The target is a bacterial cupin type-2 domain-containing protein.

Target sequence: MTMPGTKAFAAKENPMSHNVLQNVIAPEEIVWHETGLGPSFWVSDELAGDNYSTRFSAQLTKFGPGGGSSPHHHDYNHAFCFLRGAGLVQLGEHCWETKAGTFVKVPANVVHSLKNVGSDELVFLVIYDPPHVATD

Starting minibinder sequence: MSEKARKAAERALEVAKELAKKRGYDPEDVVPDEDTPPVSVNDPVPDLDDPNRRRIQAPSVSFLFKFKSGSSSQQWLILVAENGVVVSLLLP

Modelled complex:
């Protein structure tokens, strides 16, 4: 006996993988790319990419001592969650010091920059919306 | 600029245009960032503590692209390795 008038749109499944052994990424498994955009400016492979989500992507960034990014902006939102080190973040005309646990929202088109002001690596998670969509 | 560098730049631009199309942008609006020339990256002092964590495992060149209109700073970092590996990334 069928229920009249009801066909629920199926909830979105994760289109990527159901193999949960790949869902936990140990720190030593993280793959880093040197960007060449400044001294000791590295970004990781995506920890969550288009093989996991159509709503966001996530990767790590690290700067060695004295490293950072120049003021810039882009048409995507992103956010930083600082994991290690001491940083200085610029948003528009304002600056804040960061420490482990600091969370920063950076809306699209807001000028921002980052600087490592400590003596150790500055490491942070970056969340992007909309996500990065890679090509093959 | 060497022949390898020219081929890498051509490949990187091709990838950046594909990314622009996937994001709903006009691929003809993609240009190299004039203020950020391509940079040879890696390799690297080997990571003796974790040799499996080398990124591309080949010499590569990084390229930064932007929209040529200048109103958006949508940027793609494209790494093109001598071994054919290409990695694209967003920037923080």

Nothing here is measured: structures and outcomes alike come from a model that predicts protein structure.

What happens with phenylalanine in place of the binder's Leu90, a loop residue that rests against target Tyr76, Tyr128 and His132 and hydrogen-bonds through its backbone to Gln59 and Tyr128? The variant is far inferior by the score to the parent sequence, meaning the best design so far. The model cannot place it reliably, perhaps because this space is too tight for a rigid ring.

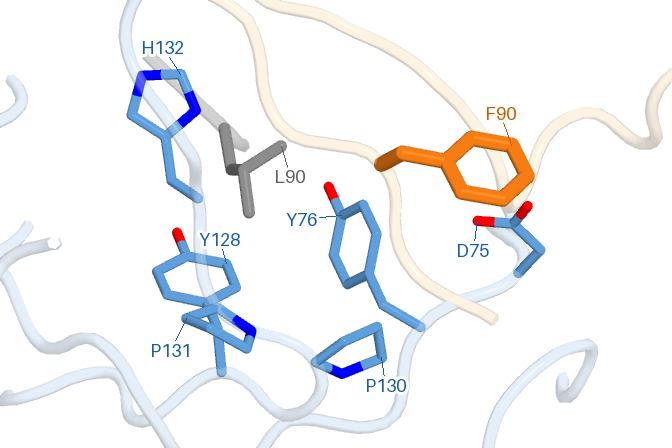
Phenylalanine (orange) in place of Leu90 (gray), overlaid on the parent's pose, with target Tyr76, Tyr128 and His132 in blue. These views use one predicted model apiece and draw its polar contacts as dashes; the text goes by what most predictions agree on, which may be fewer bonds.

The binder ends in Pro92, which nestles among target Phe41, Thr61, Phe80 and Val126 while its backbone hydrogen-bonds to His72, His74 and His112. How does histidine fare in its place? It underperforms severely in silico, and its binding mode is uncertain. A larger, more polar ring probably fits this mostly hydrophobic pocket poorly.

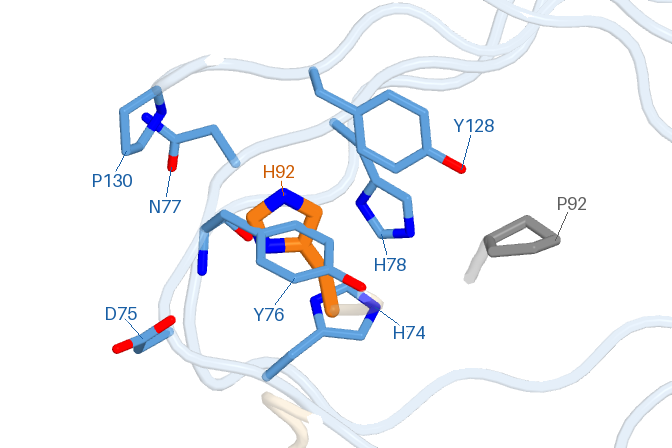
Histidine in place of Pro92, overlaid near target His74, Tyr76 and His78.

What about two loop substitutions, arginine in place of Ser73 and glycine in place of Leu91? The serine touches target His73 and hydrogen-bonds to its backbone; the leucine meets target Leu37 and makes a backbone hydrogen bond to Tyr76. The pair is inferior by the score, with no dependable placement. Glycine may sacrifice hydrophobic contact and loosen the tail, though arginine could also contribute.

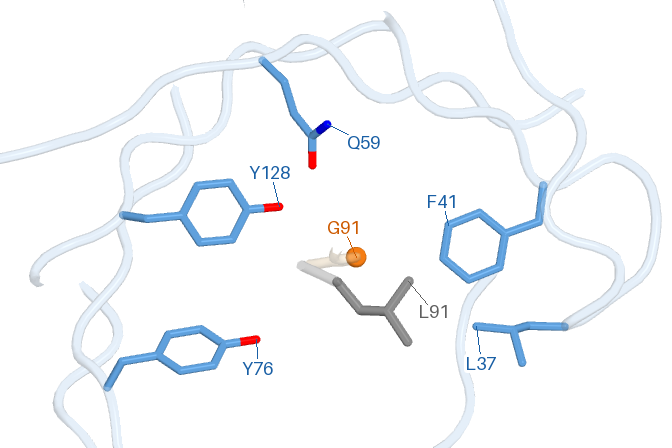
Glycine in place of Leu91, with target Leu37, Phe41 and Tyr76.

The binder's Asp50 sits in a loop without lasting target contact. What does asparagine do in its place? In silico, it underperforms the parent sequence by a wide margin. No trustworthy complex emerges, and the contacts do not explain why.

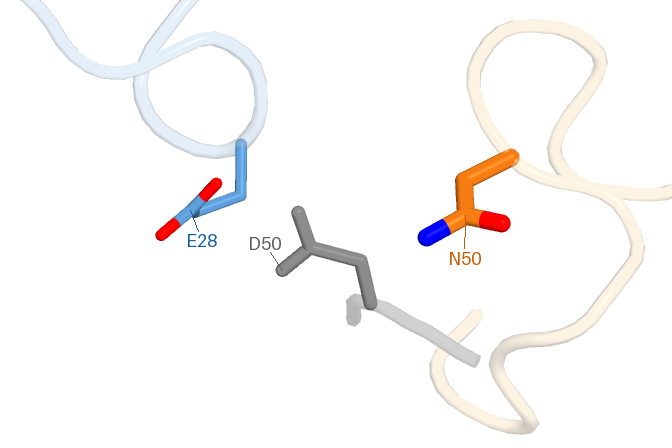
Asparagine in place of Asp50, overlaid with target Glu28 shown.

How does the design respond to lysine in place of Arg55, which touches target Val31 from the third strand, along with histidine in place of the pocket-filling Pro92? By the score it is greatly inferior, and its position is unresolved. The histidine alone has a similar effect, so this round says little about lysine.

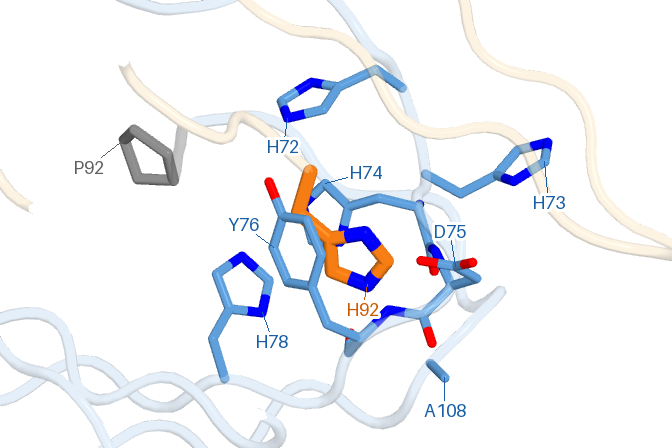
Histidine in place of Pro92, overlaid near target His72, His74 and His78.

On the binder's fifth strand, Val87 leans against target His33. What follows from alanine in its place? The variant underperforms in silico. Its contacts cannot be read reliably, but trimming two methyl groups plausibly removes support for the histidine or for the strand itself.

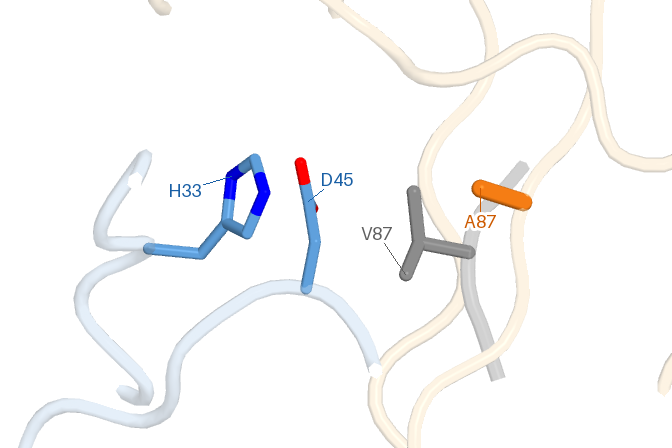
Alanine in place of Val87, with target His33 and Asp45.

Now take histidine in place of Tyr25, a loop residue hydrogen-bonded to target Asp75, and tryptophan in place of Leu90, beside target Tyr76, Tyr128 and His132. Where does this pair rank? It is far inferior by the score, without a settled arrangement. Crowding at position 90 would agree with the phenylalanine result, although neither substitution is tested alone.

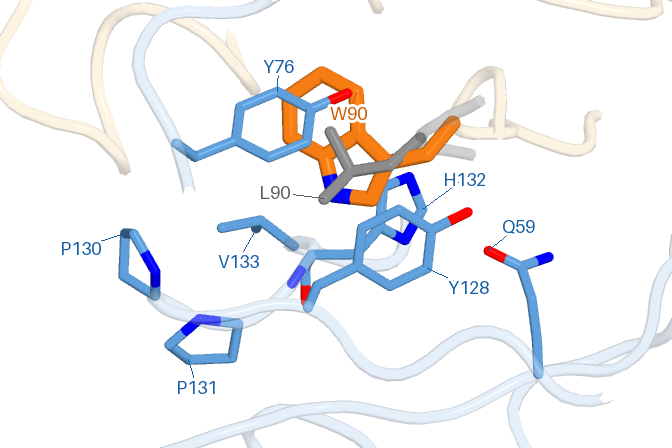
Tryptophan in place of Leu90, with target Tyr76, Tyr128 and His132.

What comes of proline in place of Ser72, a loop residue with no persistent target contact, plus phenylalanine in place of Leu89, which meets target His33 and Val43 from the fifth strand? The combination underperforms heavily in silico, and the model is unsure where it sits. Proline might distort the loop or the ring might crowd its neighbours; this round cannot tell which.

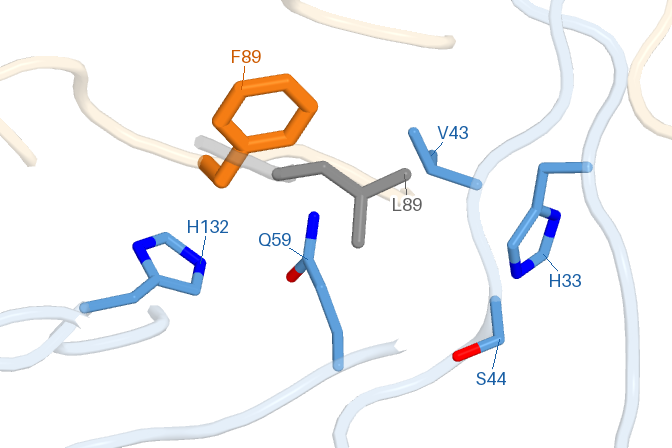
Phenylalanine in place of Leu89, overlaid near target His33 and Val43.

Suppose we have lysine in place of Ile56, a third-strand residue that makes no regular target contact, and phenylalanine in place of Pro92, beside target Phe41 and Phe80. What would you expect? The result is much inferior by the score, with no clear docking. The ring may overfill the pocket, or the new charge may disturb the binder's fold.

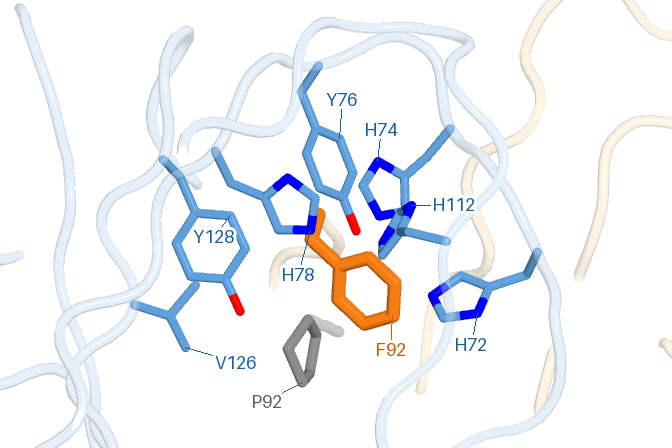
Phenylalanine in place of Pro92, overlaid near target His72, His112 and Val126.

From the binder's fourth strand, Leu79 lies against target His33. How does glutamate do in its place? It greatly underperforms in silico, leaving the geometry in doubt. A likely reason is the cost of stripping water from a carboxylate where a hydrophobic side chain used to sit.

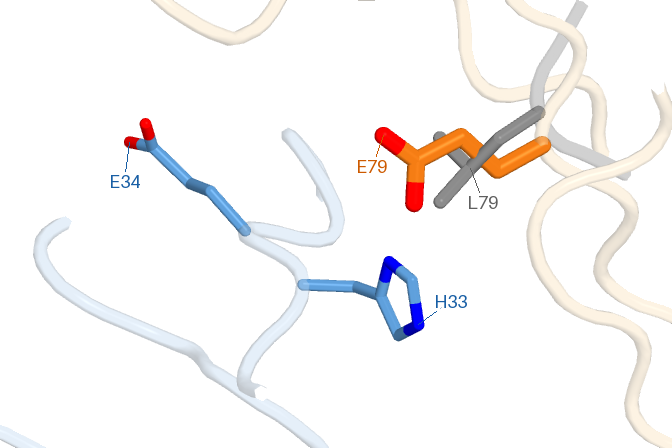
Glutamate in place of Leu79, overlaid near target His33 and Glu34.

In the first helix, what is the effect of glutamate in place of Lys22 and leucine in place of Arg23? The lysine hydrogen-bonds to the backbone of target Ala134, and the arginine forms a salt bridge with target Asp75. This variant is far inferior by the score. It has no reliable placement, but neither new side chain can donate the original hydrogen bonds, which may explain the drop.

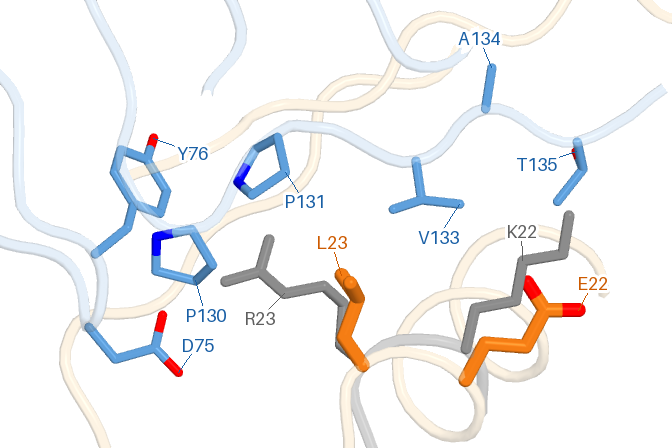
Glutamate in place of Lys22 and leucine in place of Arg23, overlaid near target Asp75 and Ala134.

And phenylalanine in place of Leu89 by itself, at the contact with target His33 and Val43? It outperforms the parent sequence by a wide margin in silico and is carried forward. The ring touches the same two residues and probably covers them more fully. Elsewhere, binder Arg23 loses its salt bridge to target Asp75, Leu90 its backbone bond to target Gln59, and Pro92 its contact with target Thr61. The earlier pairing's poor result now points to proline at position 72.

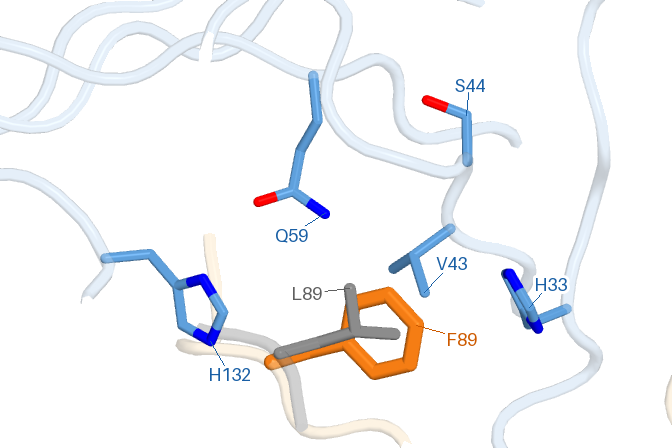
Phenylalanine in place of Leu89, with target His33, Val43 and Gln59.

In this parent sequence, Ser73 shares a backbone-to-backbone hydrogen bond with target Asp75, and Phe89 covers target His33 and Val43. What do glutamine in place of Ser73 and aspartate in place of Phe89 bring? A design far inferior by the score, whose contacts are uncertain. A short, charged side chain seems ill suited to Val43, though glutamine's share is unknown.

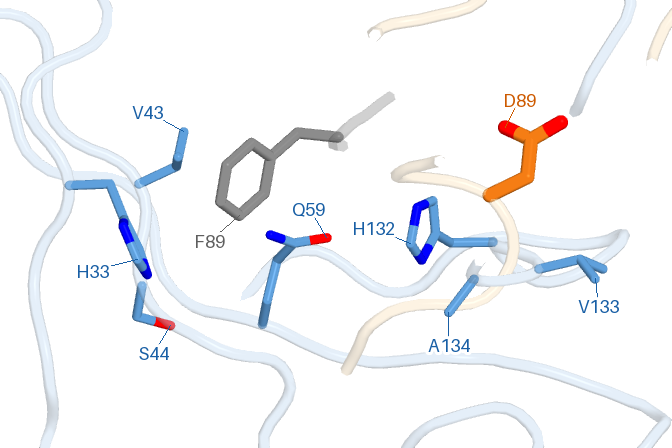
Aspartate in place of Phe89, overlaid near target His33 and Val43.

How about glutamate in place of Leu19, a first-helix residue currently without stable target contact, together with phenylalanine in place of Leu90, against target Tyr76 and Tyr128? The pair underperforms sharply in silico and cannot be positioned with confidence. That fits the suspected size limit at position 90, although glutamate may add its own cost.

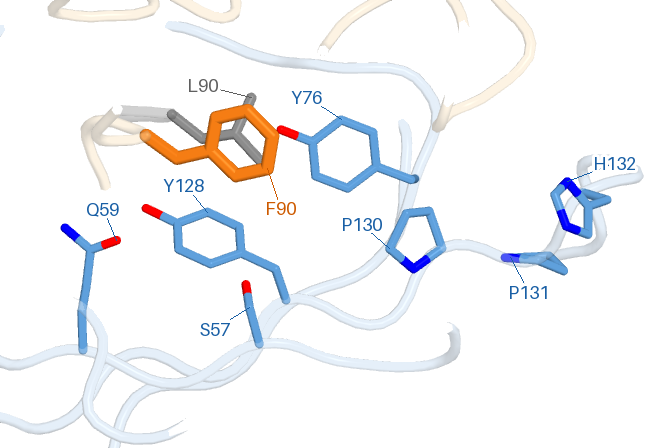
Phenylalanine in place of Leu90, with target Gln59, Tyr76 and Tyr128.

On the same helix, Glu18 has no consistent target partner in this parent. What does arginine do in its place? The two designs are about level by the score, so glutamate stays. Arginine only grazes target Thr135, probably too lightly to matter. Meanwhile binder Pro92 gains contact with target Phe124, and binder Gln74 loses a hydrogen bond to target Asp75.

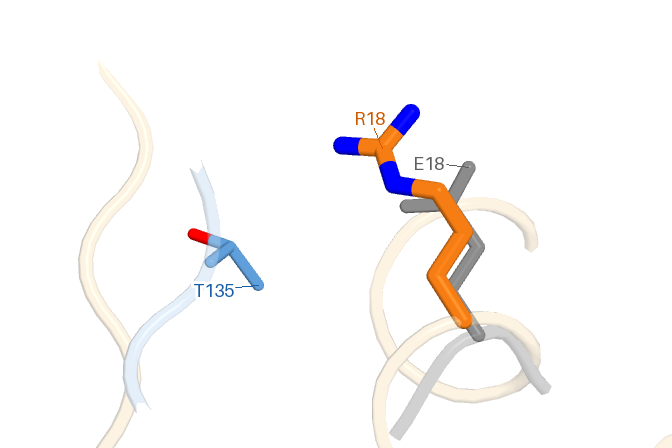
Arginine in place of Glu18, with target Thr135.

Consider tyrosine in place of Thr36, which just brushes target Leu37, and valine in place of Ser73, whose backbone bonds to target Asp75. How do these loop substitutions compare with the parent sequence? They are superior by the score, and both are kept. Tyr36 lies against target Leu37 and hydrogen-bonds to Ser70, while Val73 meets target His73. Binder Leu19 now reaches target His132 and Ala134, and Arg23 regains its salt bridge with target Asp75, which binder Gln74 no longer leans on. Fuller coverage of the target's loops may explain the gain, but neither substitution can be credited alone.

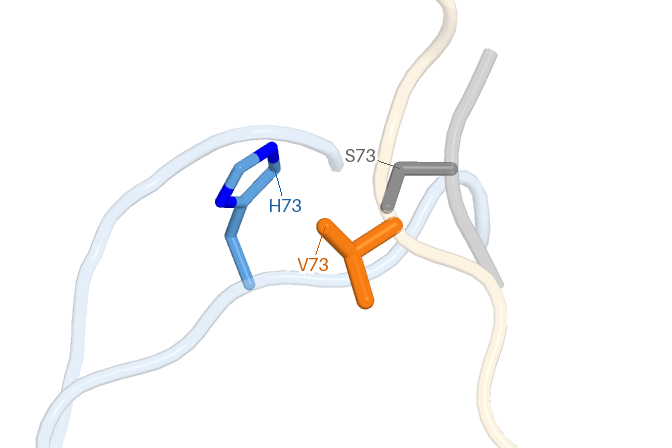
Valine in place of Ser73, with target His73.

What results from threonine in place of Val73, next to target His73, and leucine in place of Ser88, a fifth-strand residue whose backbone and side chain both hydrogen-bond to target His132? In silico the variant underperforms severely, with no well-defined complex. Leucine lacks the serine's hydroxyl and threonine makes the His73 contact more polar; either could be responsible.

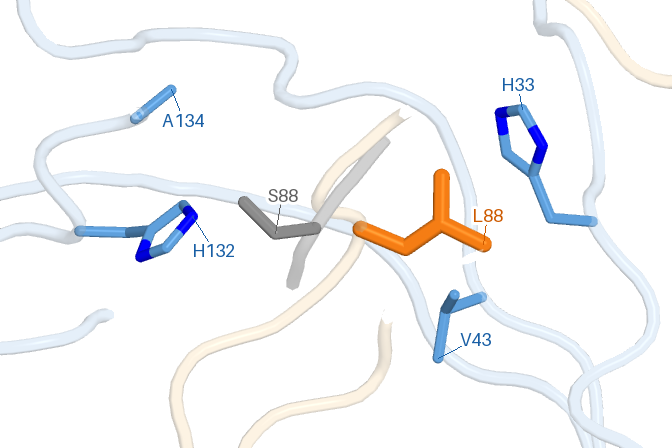
Leucine in place of Ser88, overlaid near target His132 and Ala134.

The binder's Arg55 now touches target Val31 and forms a salt bridge with Asp45, while Leu91 meets target Leu37 and bonds through its backbone to His74 and Tyr76. What of tryptophan in place of Arg55 and isoleucine in place of Leu91? The pair is far inferior by the score, so the parent sequence stands. Tryptophan keeps the Val31 contact without the salt bridge; isoleucine keeps leucine's interactions and also presses against His74. Binder Gln75 gains contact with target Tyr76, but Arg23 loses its bridge to target Asp75, Leu79 its contact with target His33, and Pro92 its contact with target Phe80. These scattered losses plausibly outweigh the additions, whichever substitution causes them.

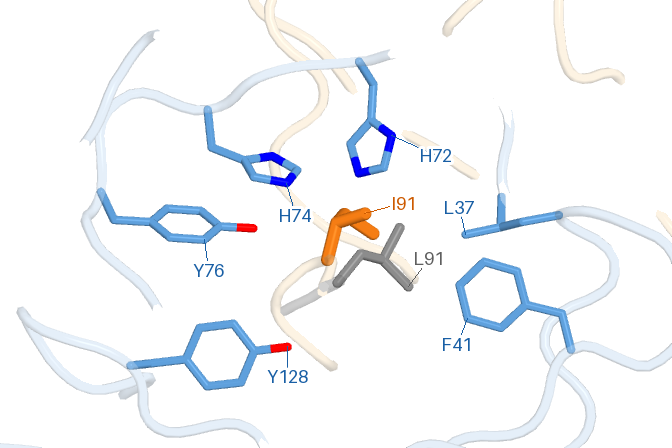
Isoleucine in place of Leu91, with target Leu37, His74 and Tyr76.

The best design overall carries Tyr36, Val73 and Phe89. It far outperforms the start in silico, and its interface is predicted with confidence.

Final sequence: MSEKARKAAERALEVAKELAKKRGYDPEDVVPDEDYPPVSVNDPVPDLDDPNRRRIQAPSVSFLFKFKSGSSVQQWLILVAENGVVVSFLLP

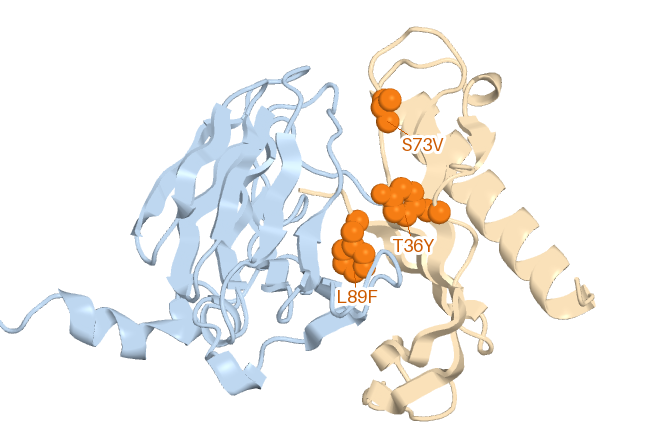
The final complex, with the target pale blue, the binder pale orange and side chains that differ from the start as orange spheres.

So what does this target want from a binder? The predictions favor an interface built around the binder's last five residues: serine at 88 to hydrogen-bond with target His132, phenylalanine at 89 over target His33 and Val43, leucines at 90 and 91, and a compact proline at 92 in the hydrophobic pocket. The backbone of this tail supplies hydrogen bonds to target His72, His74, Tyr76 and Tyr128.

Around that core, they favor hydrophobic residues at binder positions 79 and 87, hydrogen-bond donors at 22 and 25, and arginines at 23 and 55 facing target Asp75 and Asp45, although the donors and arginines change only in paired substitutions. Tyr36 and Val73 are likewise supported as a pair. The predictions argue against aromatic rings at 90 or 92, acidic side chains at 79 and probably 89, proline at 72, and asparagine at 50, even though that position has no lasting contact with the target.